The target is deoxyuridine 5'-triphosphate nucleotidohydrolase, the enzyme that hydrolyzes dUTP to dUMP. The site is a patch of aromatic side chains with polar and charged neighbors, and the binder is a 68-residue miniprotein.

Target sequence: MPVPTNKSVLQIAKLTQDAIIPTRGSAQSAGLDLYSSEEAWIPALGKFLVKTGLSIALPDGCYGRVAPRSGLSSKHFVDVGAGVIDQDYRGEVKVLLFNFNRVDYHVKKGDRIAQLICEKISIPEIKEVEELSETDRGAGGFGSTGTN

Starting binder: SEAARAEDRRNGKEFAGIVREFIQLGREEGLSDDLRRRLERIVPWAAEVFPESEELRELAAQIRELLQ

Modelled complex:
Amino acid sequence: MPVPTNKSVLQIAKLTQDAIIPTRGSAQSAGLDLYSSEEAWIPALGKFLVKTGLSIALPDGCYGRVAPRSGLSSKHFVDVGAGVIDQDYRGEVKVLLFNFNRVDYHVKKGDRIAQLICEKISIPEIKEVEELSETDRGAGGFGSTGTN
Amino acid sequence: SEAARAEDRRNGKEFAGIVREFIQLGREEGLSDDLRRRLERIVPWAAEVFPESEELRELAAQIRELLQ
């Protein structure tokens, strides 16, 4: 058996025929564009949970972060509610959009509505302690100057 | 670039006008739960998207007073 590579893979399944596979703007882009699978109107001052028609399997050691696209925020005053997609989530990926504008916002089928970033994380076990070590960055350097 | 900075200033000014309308609505008609939640979210969001806008910083202070 050949030695497996350490190259990570994001597996993606279409749940509907209107889904569009996420794309990178360039090979070095941190995020993958997420596309709307539906037409929707987001009311002024309102919100809407937009479907992508996708299910994903994130690489081991990663979670998925749903992040805004800059033009949507600065030009249209539509925010993407930051979402965390756990590595084992297999439901449909959806994007929460908040409309801070005074007019309704039209999401068209196939619009780029967010980006997906696969971020490495640690998932440590939790240990409660009575107190934490005080020597990391605290007062360790201030009270210890020699007088001679 | 200067063109990108000018566009950001225009967009920031347009958004400030929208925020003023929401503040005025809250003052005139009171804060519904929905309007309150939106104003709460606007403050940190505007600071992230329009960090150079002095006008939006001043409006954020007004929002904080209104929400108080």

The target presents F77, F100, N101 and R102 on loops, S73 and S74 on a helix, and L45, K47, D79 and F98 on strands. The binder meets the site with two helices and a loop residue. All structures and binding outcomes here are predictions from a computed interface, not measurements. Each variant is compared with the baseline, the best design so far.

What does I42→L do in the binder's second helix? Predicted binding is reduced. Isoleucine rests against target F100, while the leucine variant cannot be placed reliably. Both are hydrophobic and equal in size, so branching may matter here.

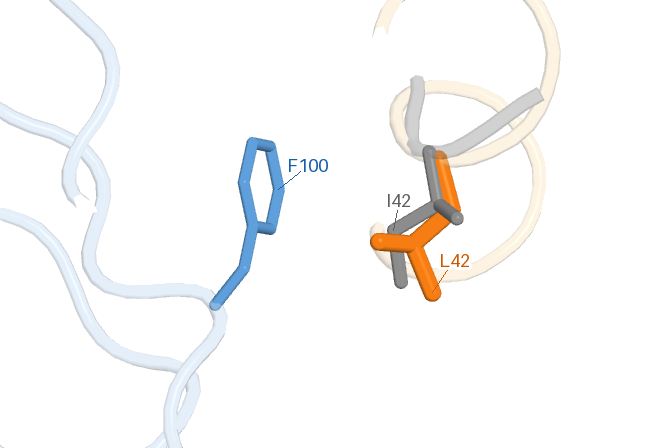
I42→L overlaid on the baseline pose near target F100, with the old side chain gray, the new one orange and target residues blue. Dashes in these pictures mark polar contacts in a single prediction; some don't hold up in repeat predictions, and the text doesn't count them.

How does E21→F fare in the first helix? It reduces predicted binding. Glutamate forms a salt bridge with target R102, which phenylalanine cannot do. That loss is a plausible cause, though the variant's position on the target is uncertain.

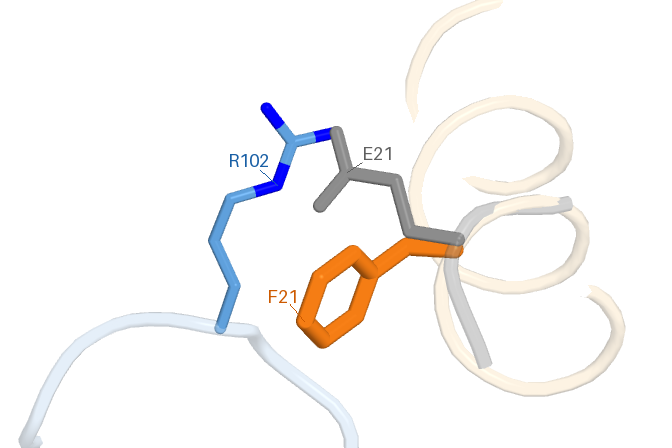
E21→F overlaid on the baseline pose beside target R102.

And E21→I, with a branched side chain? Predicted binding is again reduced. No dependable pose emerges, but isoleucine also lacks a charge to pair with target R102, suggesting that the missing acid is the shared problem.

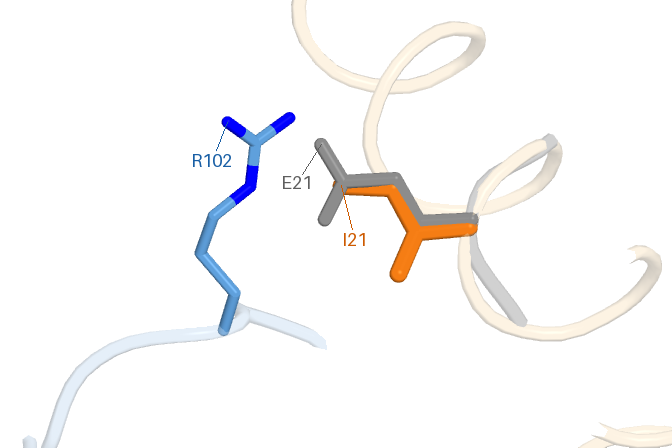
E21→I superimposed on the baseline pose, with target R102.

What follows from W45→F in the second helix? Predicted binding is improved, and this variant becomes the baseline. Phenylalanine keeps tryptophan's packing against target S73, F77, D79 and F100 while giving up a hydrogen bond to D79. The smaller ring may fit more comfortably, although the contacts alone do not explain the gain.

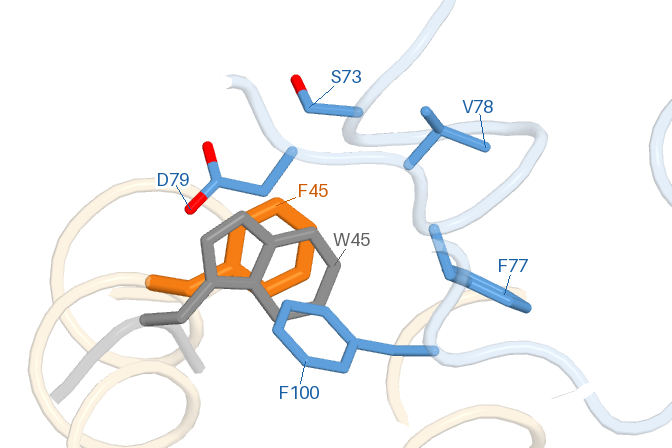
W45→F among target S73, F77, V78, D79 and F100.

What if that side chain shrinks further, with F45→A? Predicted binding is greatly reduced, and the model finds no convincing placement. A methyl group probably cannot fill the space that the ring occupies against target F77 and F100.

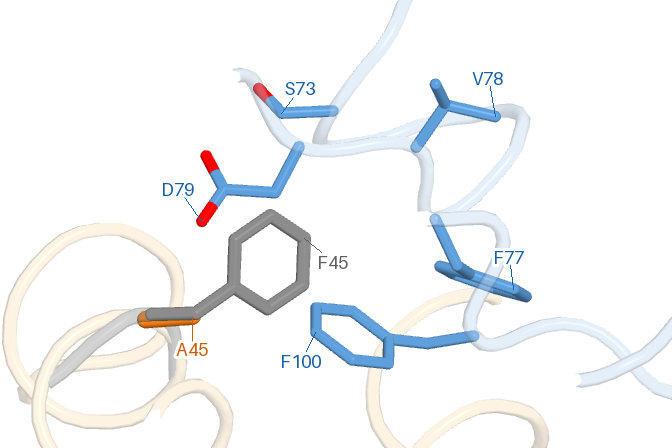
F45→A laid onto the baseline pose, with target S73, F77, V78, D79 and F100.

What does the charge reversal E48→R bring to the second helix? Predicted binding is greatly improved, and the substitution is kept. Glutamate has no lasting target contact, whereas arginine forms a salt bridge with target D79. Replacing a like charge with an opposite one seems to outweigh the loss of binder R38's packing against target G46.

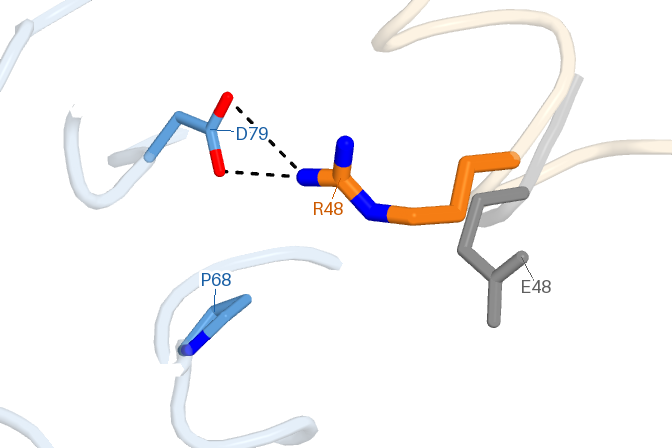
E48→R with target P68 and D79.

What about the opposite reversal, R37→E, on the same helix? This improves predicted binding, so E37 joins F45 and R48 in the baseline. Arginine has no steady partner, but glutamate pairs with target K47, and binder R38 regains its packing against target G46. Together, the two reversals suggest that local pairing matters more than net charge.

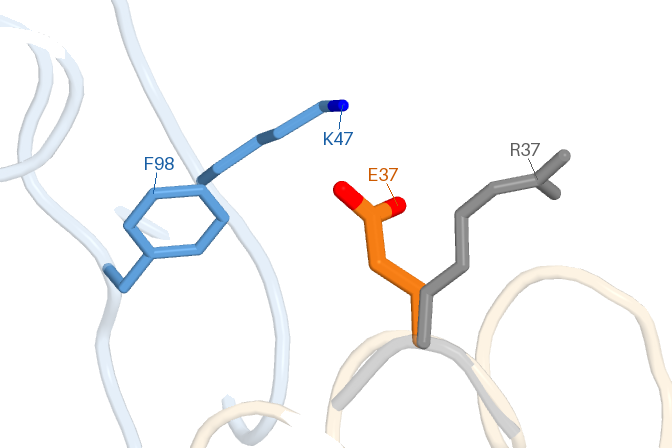
R37→E with target K47 and F98.

How does the new baseline respond to R48→V? Its predicted binding is reduced. Short, uncharged valine makes no persistent target contact, and losing the salt bridge to target D79 is the likely cost. Binder E21 also stops packing against target R102.

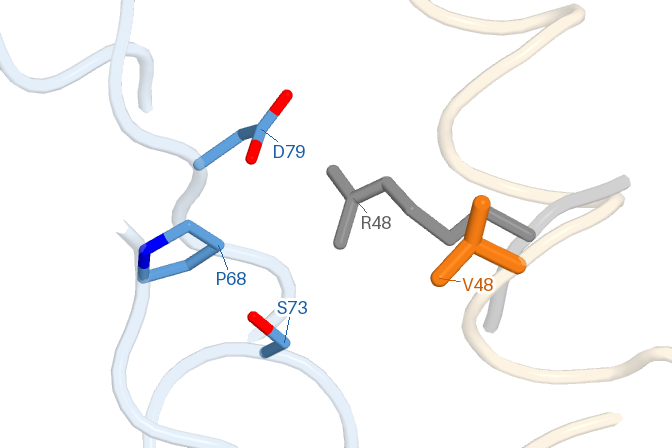
R48→V near target P68, S73 and D79.

What happens next door with V49→H? Predicted binding is sharply reduced. Valine lies against target S73 and S74; histidine touches and hydrogen-bonds to S73 but leaves S74. Binder E21 and R38 also lose packing against target R102 and F98, respectively, so the larger polar ring may disturb the wider fit.

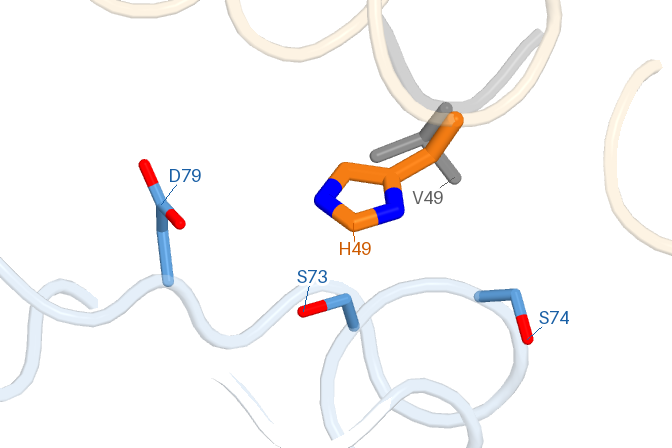
V49→H beside target S73, S74 and D79.

Where does E14→Y, in the first helix, lead? To greatly reduced predicted binding. Tyrosine keeps glutamate's contact with target F77 and adds a hydrogen bond to N101. However, binder I18, E21 and R38 lose their respective packing against target F77, R102 and F98. The bulky ring may gain its bond by displacing other residues.

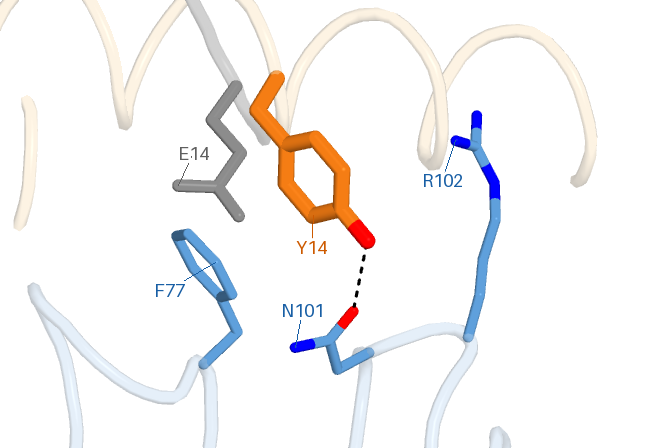
E14→Y with target F77, N101 and R102.

What does F50→T do in the binder's loop? It strongly reduces predicted binding. Phenylalanine covers target S74 and F77, while threonine holds no steady contact, presumably because it is too short to reach them.

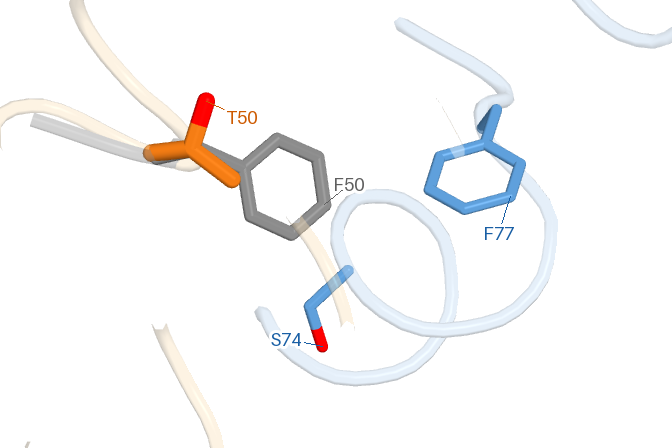
F50→T beside target S74 and F77.

Back on the first helix, how does E21→V compare? Predicted binding is greatly reduced. Glutamate both packs and forms a salt bridge with target R102, which valine only grazes. Binder R38 also loses packing against target G46 and F98. As with phenylalanine and isoleucine, the missing negative charge offers an explanation.

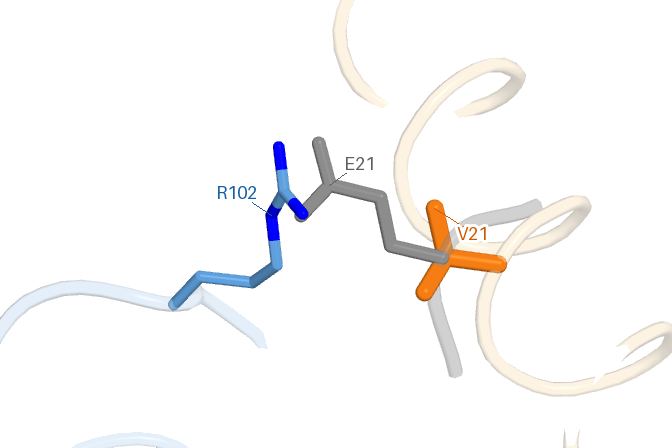
E21→V next to target R102.

What comes of R41→W in the second helix? Predicted binding is reduced. In this baseline, arginine lies against target F98 and F100, and tryptophan does the same. Binder R38 loses its contact with target F98, hinting that the broad ring crowds a neighbor without gaining a partner.

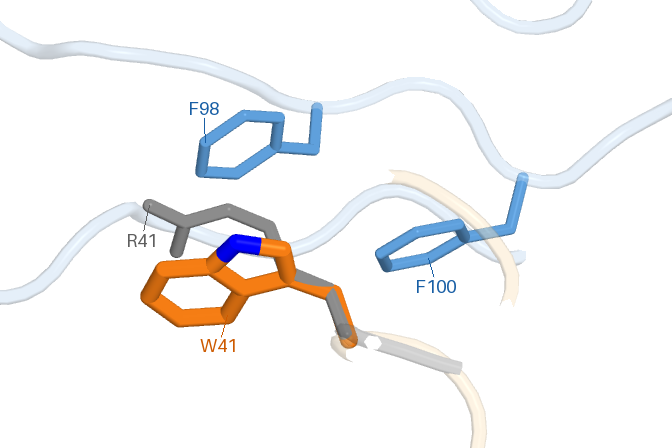
R41→W against target F98 and F100.

And a smaller ring there, with R41→H? This too reduces predicted binding. Histidine retains the contacts with target F98 and F100, and binder R38 again loses F98. Bulk alone therefore seems an insufficient explanation; arginine's flexible chain or its charge may suit this spot better than either ring.

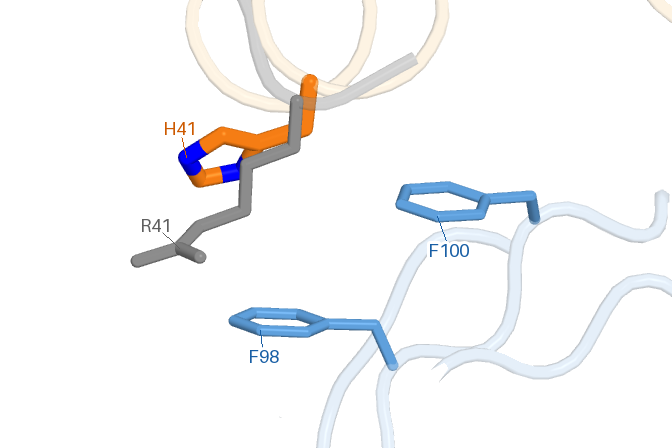
R41→H against target F98 and F100.

What is the effect of V49→D? Predicted binding is greatly reduced. Aspartate trades valine's packing against target S73 and S74 for a hydrogen bond to S73, and binder E21 loses packing against target R102. As with histidine, a new hydrogen bond apparently cannot repay the loss of a compact nonpolar fit.

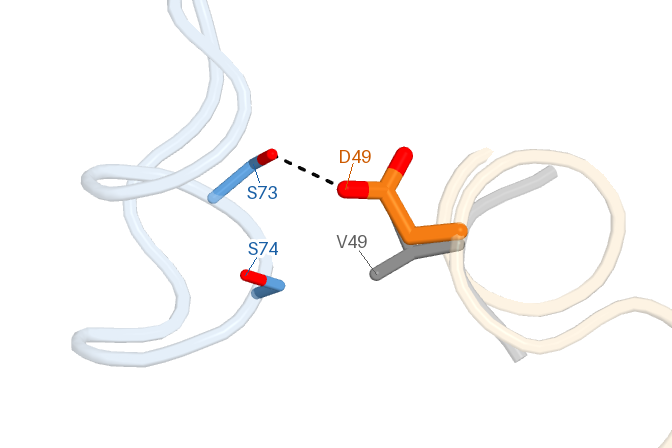
V49→D beside target S73 and S74.

How does the loop take F50→R? Predicted binding is steeply reduced. Arginine merely brushes target S74 and gives up F77. Binder N11 loses its hydrogen bond to the target's S74 backbone, and binder F15 and E21 lose packing against target F100 and R102, respectively. Considered alongside threonine, this suggests that the position needs a broad hydrophobic face, which length alone cannot supply.

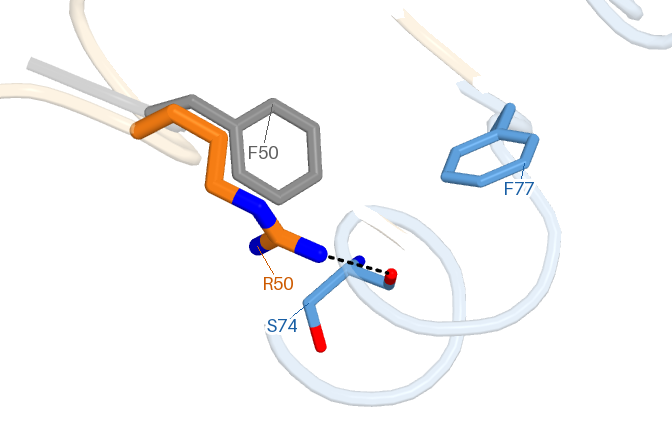
F50→R near target S74 and F77.

What does F22→Q do in the first helix? Predicted binding is improved, and the variant becomes the baseline. Phenylalanine touches target L45 and F100, while glutamine keeps only L45. Binder N11 gains packing against target F77, as does binder E37 against target F98. Meanwhile, binder E21 loses packing against target R102 but keeps the salt bridge, and binder R38 loses packing against target G46 and F98. The interface may settle differently, but these mixed changes give no clear reason for the gain.

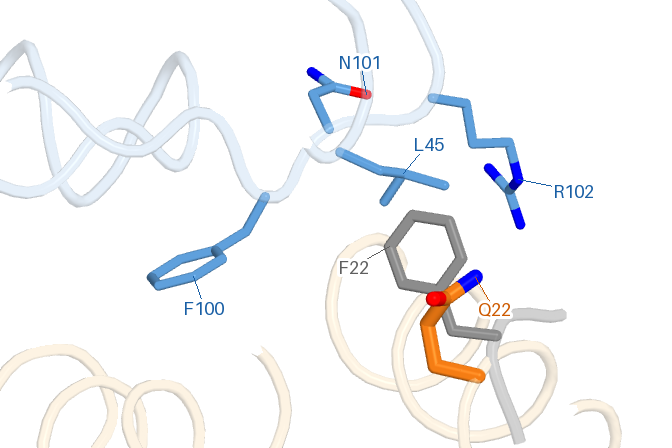
F22→Q with target L45, F100, N101 and R102.

The best design of the series thus carries F22→Q/R37→E/W45→F/E48→R, and its predicted binding is greatly improved over the start, with a confidently modelled interface.

Its sequence: SEAARAEDRRNGKEFAGIVREQIQLGREEGLSDDLRERLERIVPFAARVFPESEELRELAAQIRELLQ

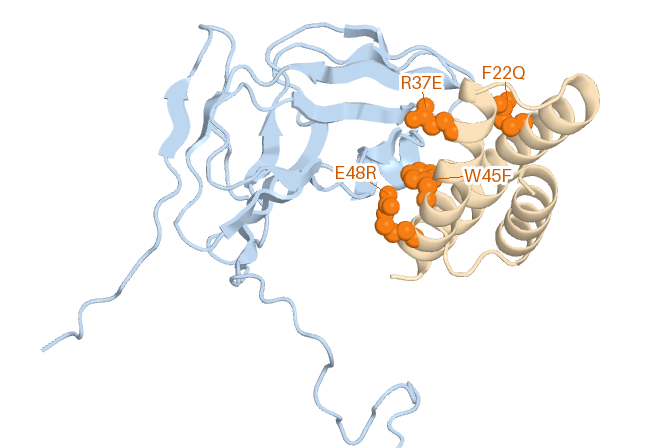
The whole final complex, with the target pale blue, the binder pale orange and the side chains that differ from the start as orange spheres.

So what does this target want from a binder? The predictions favor a hydrophobic center over target F77 and F100 and the nearby serines: phenylalanine at binder positions 45 and 50, isoleucine at 42 and compact valine at 49. Binder N11, F15, I18 and R38 also contact the site, though no variant tests them directly. Around that center, the predictions favor matched charges, with binder E21 facing target R102, binder E37 facing target K47 and binder R48 facing target D79. They also prefer glutamine to phenylalanine at binder position 22, and retain glutamate at 14 and arginine at 41.

They disfavor replacing the charges at binder positions 21 and 48 with hydrophobic groups, removing the rings at 45 and 50, and adding rings at 14 and 41. They also argue against trading packing for a hydrogen bond, since each such exchange at 14 or 49 comes with greatly reduced predicted binding.